The binder covered a largely helical surface of superoxide dismutase, where aromatic and aliphatic side chains lay among charged ones, and reached onto the neighboring loops. All structures and outcomes here were computed predictions, and none was confirmed by experiment.

Target sequence: MLSRREFLTLAGVGGAAIVLNFNNPLHAEIKKETEIMTYTAKDYSQLIGMEGFSETLLKNHFTLYQGYVTNTNKVLDTLGQMLKEGKTASPEFAELKRRLGWEFNGMRLHEYYFENLGKKKGGMNKEGTLAKKMTAEFGSYEMWEKDFRAVGSMRGIGWAVLYQDSASGRLINFWINEHDVSHPAGCNPILILDVFEHAFMIDHGLKKADYIEAFFKNIDWSVAEARLK

Starting 80-residue minibinder: MRRRVTEEDIERAFRELARAWREYVAARERRERENPDGGPYGFDEDDEDEWRAADEFRRAQRRLSRLRRREELQRRRGER

The binder's first helix lay against target T63, L64, E197 and M201. Its second ran from target N71 past R99 and W102 to the loop carrying R155, G156 and I157. Each mutant was made from, and compared with, the reference, meaning the best design up to that point.

For F43V, the computed binding to the target was about unaltered. F43, in a binder loop, had rested against target K74, whereas the smaller valine found no lasting partner, suggesting that this contact mattered little. The starting design remained the reference.

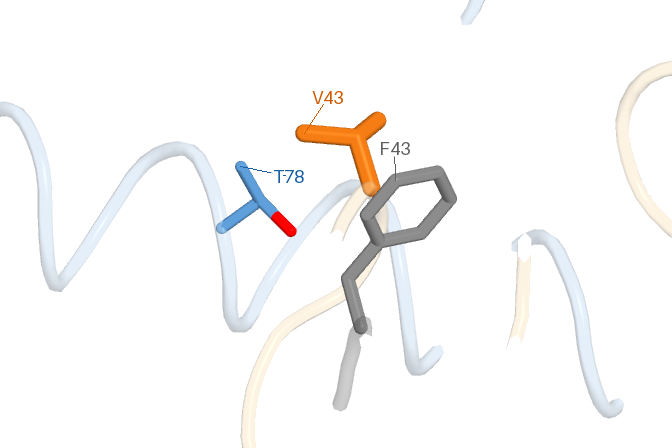
F43V near target T78, with the old side chain in gray, the new in orange and target residues in blue. In every panel, a dashed line is a polar contact in that particular model; some don't hold up in repeat predictions, and the text doesn't count them.

Y41K/E72L tended to leave predicted binding alone and was not kept. Position 41 traded one glancing contact for another, target D77 for R4. Leucine gave up the salt bridge from E72 to target R155, but binder R68 also ceased to crowd that like charge, so the effects may have offset each other.

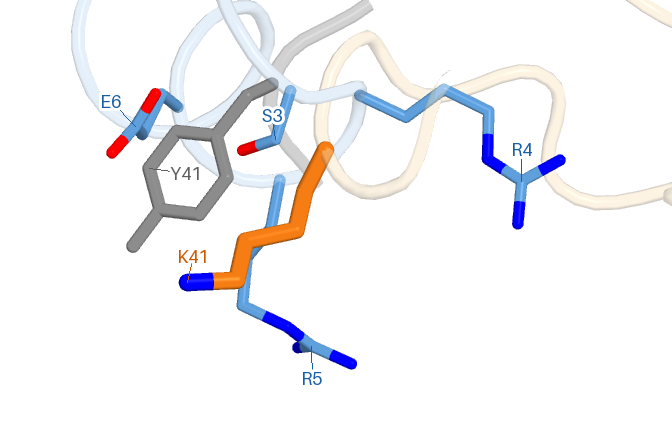
Y41K beside target S3, R4, R5 and E6.

In predicted binding, R58M was a large step backward from the reference. R58 had lain against target R99 and W102 despite sharing the charge of R99, and with methionine the binder could not be placed reliably. Arginine, whose flat end can stack on such side chains, was retained.

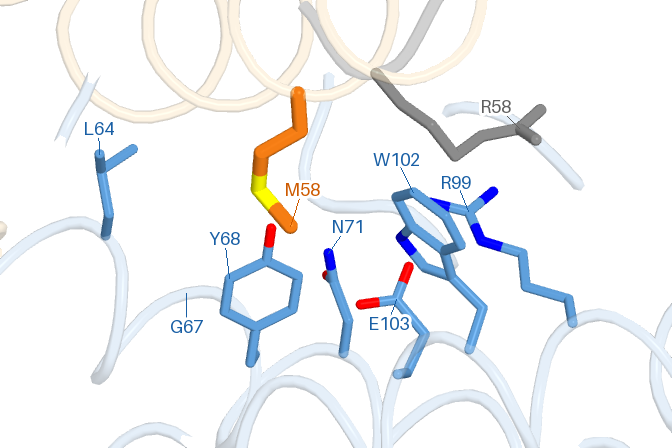
R58M among target residues including Y68, R99, W102 and E103.

Much tighter binding was computed for R68M, which became the reference. R68 had held its positive charge near target R155, while methionine nestled against target R155, G156 and I157. The binder shifted, bringing its L64 onto target I157 and loosening some first-helix contacts. Replacing repulsion with nonpolar packing probably accounted for the gain.

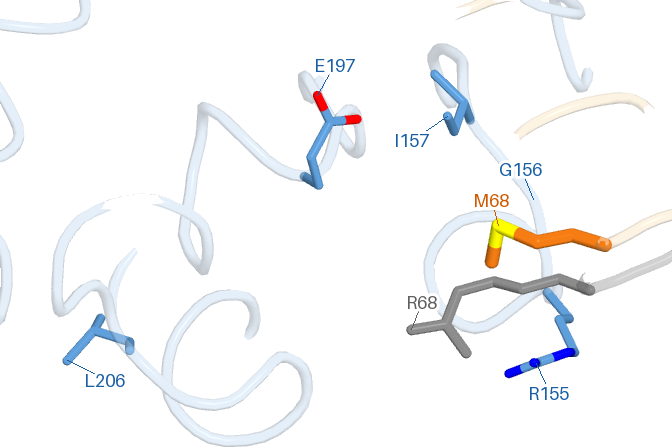
R68M with target R155, G156, I157, E197 and L206.

A54I was predicted to worsen binding greatly and was dropped. Alanine had only grazed target N71 and R99, and the mutant had no dependable binding arrangement. There may have been too little room for a bulky, branched side chain.

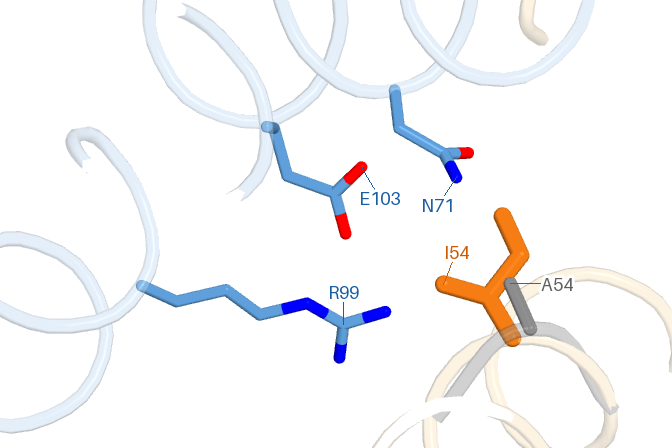
A54I near target N71, R99 and E103.

In modelled binding, E50K fell far behind the reference. E50 had merely brushed target T70, which did not explain why the mutant's placement became uncertain. It had paired with target K74 in the starting design, however, so repulsion between lysines was one possibility. The glutamate stayed.

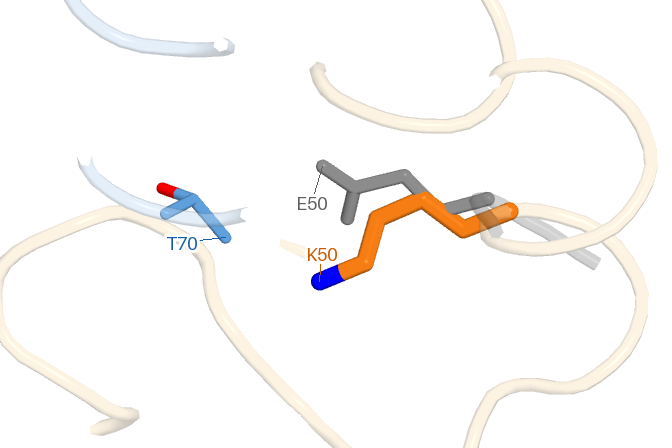
E50K beside target T70.

Computed binding was much weaker for F14L/R58F, and both swaps were discarded. F14 had leaned on target E197, while R58 had contacted target R99 and W102 and formed a salt bridge with target E95. No convincing complex emerged, echoing R58M, although this pair alone could not show which swap was responsible.

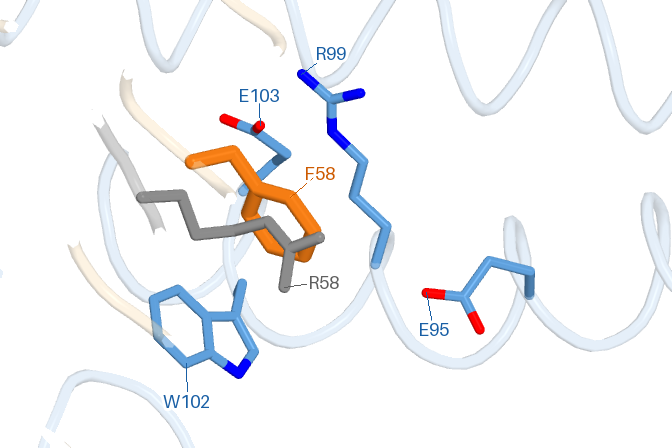
R58F with target E95, R99, W102 and E103.

E71Y sharply worsened predicted binding and was set aside. E71 had lain against target R155 in a salt bridge, whereas tyrosine made no persistent contact. Binder E72 paired with that arginine in the shifted complex, but apparently could not make up for the loss.

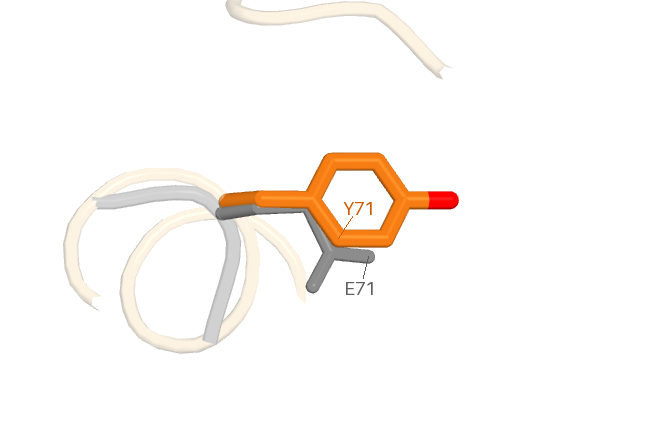
E71Y, with no target residue near enough to be drawn.

In expected binding, A54N/E71W was a major setback, so the reference stood. It replaced both the small alanine near target N71 and R99 and the acidic partner of target R155, leaving the binder's position unresolved. Either swap could have been at fault, since each position had already fared poorly when changed alone.

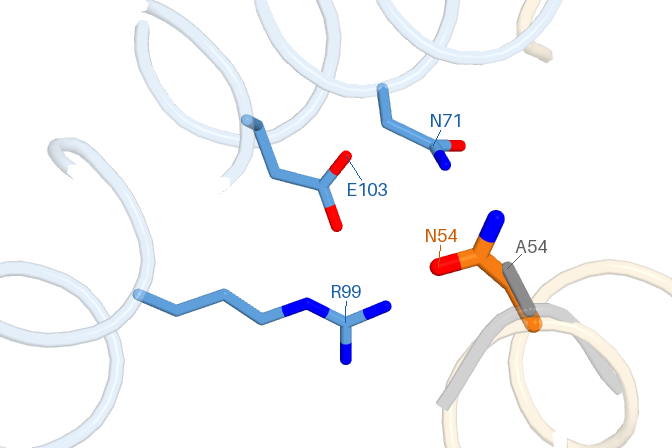
A54N near target N71, R99 and E103.

Tighter binding was computed for L17V/S65N, which became the reference, with R68M carried along. As the binder shifted, valine met target E197, where L17 had lacked a stable contact. Asparagine preserved the serine's packing against target I157 and hydrogen bond to E178, and added hydrogen bonds to target N177 and the I157 backbone. Its longer amide, both donor and acceptor, plausibly suited this polar edge, but neither swap was tested alone.

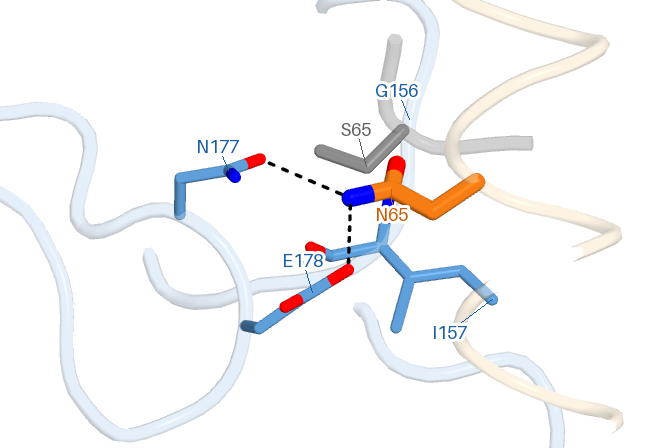
S65N with target G156, I157, N177 and E178.

F43V/F57Y left predicted binding much as it was and was not adopted. Valine lost the contact that F43 now made with target R4. Tyrosine stayed against target L64, as F57 had, and its hydroxyl allowed hydrogen bonds to target E197 and H198. These brought no evident net benefit, perhaps because burying polar groups costs them their bonds to water.

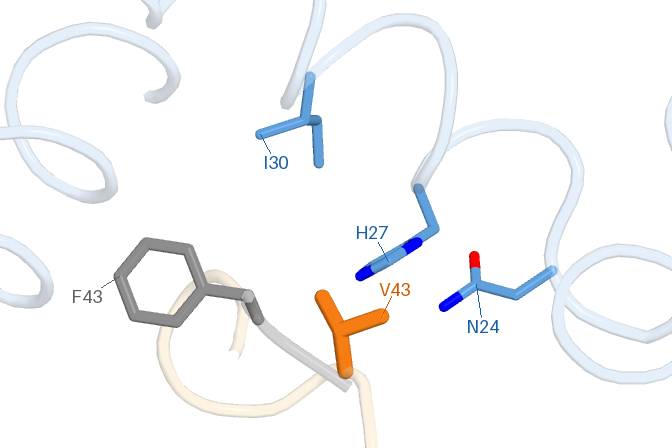
F43V with target N24, H27 and I30.

In modelled binding, W51D/D55W was a long step back and was rejected. W51 had covered target N71, V75 and R99, and D55 had formed a salt bridge with that arginine. Afterward, D51 paired with target K74, W55 found no consistent partner, and binder R58 slipped off target R99. The ring and the acid seemed to be needed in their original places.

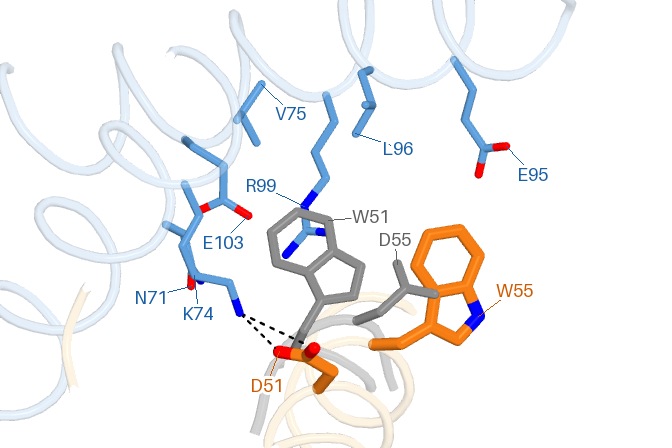
W51D/D55W among target residues including N71, K74, V75, E95 and R99.

Far weaker binding was computed for D55E/M68D, and neither swap was kept. The binder sat differently, with E55 near the like charge of target E95 instead of paired with target R99. D68 gained a salt bridge to target R155 but lost the methionine's packing against R155 and G156. The new charge pair apparently could not offset the combined disruption.

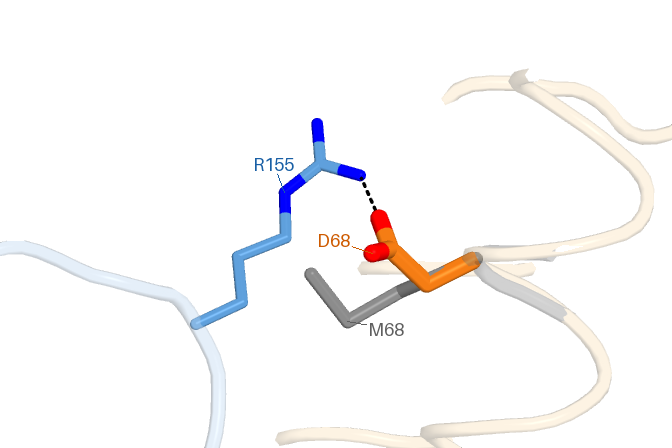
M68D beside target R155.

R58F on its own greatly worsened predicted binding, so arginine again stayed. Phenylalanine still lay against target R99 and W102, but the binder shifted, its V17 and Q61 lost their contacts with target E197, and its D55 packed less closely with target R99. Together with R58M, this suggested that nonpolar packing could not replace the shape and polarity of arginine here.

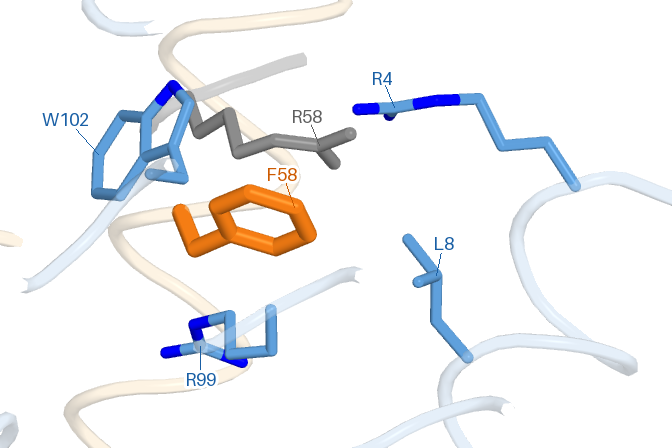
R58F with target R4, L8, R99 and W102.

In predicted binding, R69L was neither a gain nor a loss, and the reference was unchanged. R69 had only skimmed target R155 and leucine held no regular contact, as would fit a position at the margin of the interface.

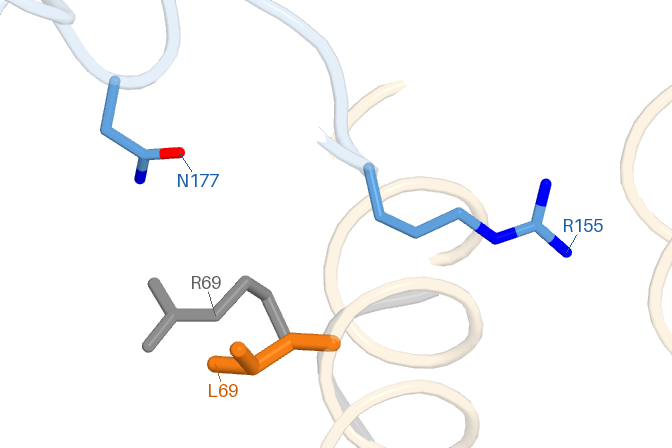
R69L near target R155 and N177.

The best design overall was L17V/S65N/R68M, which was predicted to bind far better than the starting design and had a confidently modelled interface.

Final sequence: MRRRVTEEDIERAFREVARAWREYVAARERRERENPDGGPYGFDEDDEDEWRAADEFRRAQRRLNRLMRREELQRRRGER

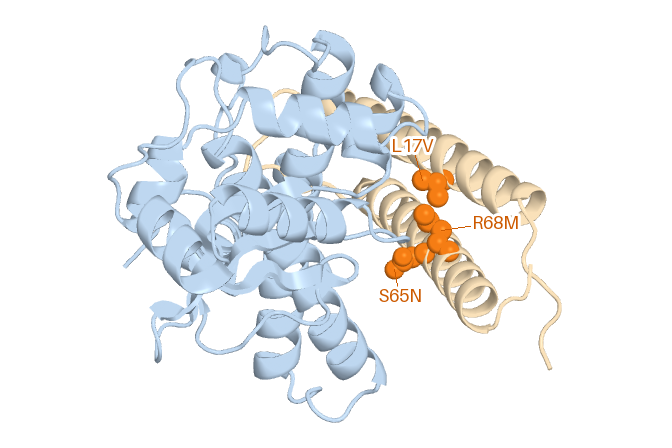
The final complex, with the target in pale blue, the binder in pale orange and the L17V/S65N/R68M side chains as orange spheres.

The predictions favored an interface carried mainly by the binder's second helix, with F14 and W21 of the first resting against the target alongside it. Around target R99 and W102, they favored aromatic W51, acidic D55 and arginine at 58, with small A54 and acidic E50 nearby. At the target's R155 loop, they favored uncharged, flexible methionine at binder position 68 and glutamate at 71. Asparagine at 65, bonding to target I157, N177 and E178, was favored in combination with valine at 17.

Binder positions 41, 43, 69 and 72 tolerated the swaps tried, and 57 accepted another aromatic ring. The predictions argued against enlarging A54, reversing the charge of E50, making R58 nonpolar, exchanging W51 with D55, making E71 aromatic, or leaving arginine at 68 beside target R155.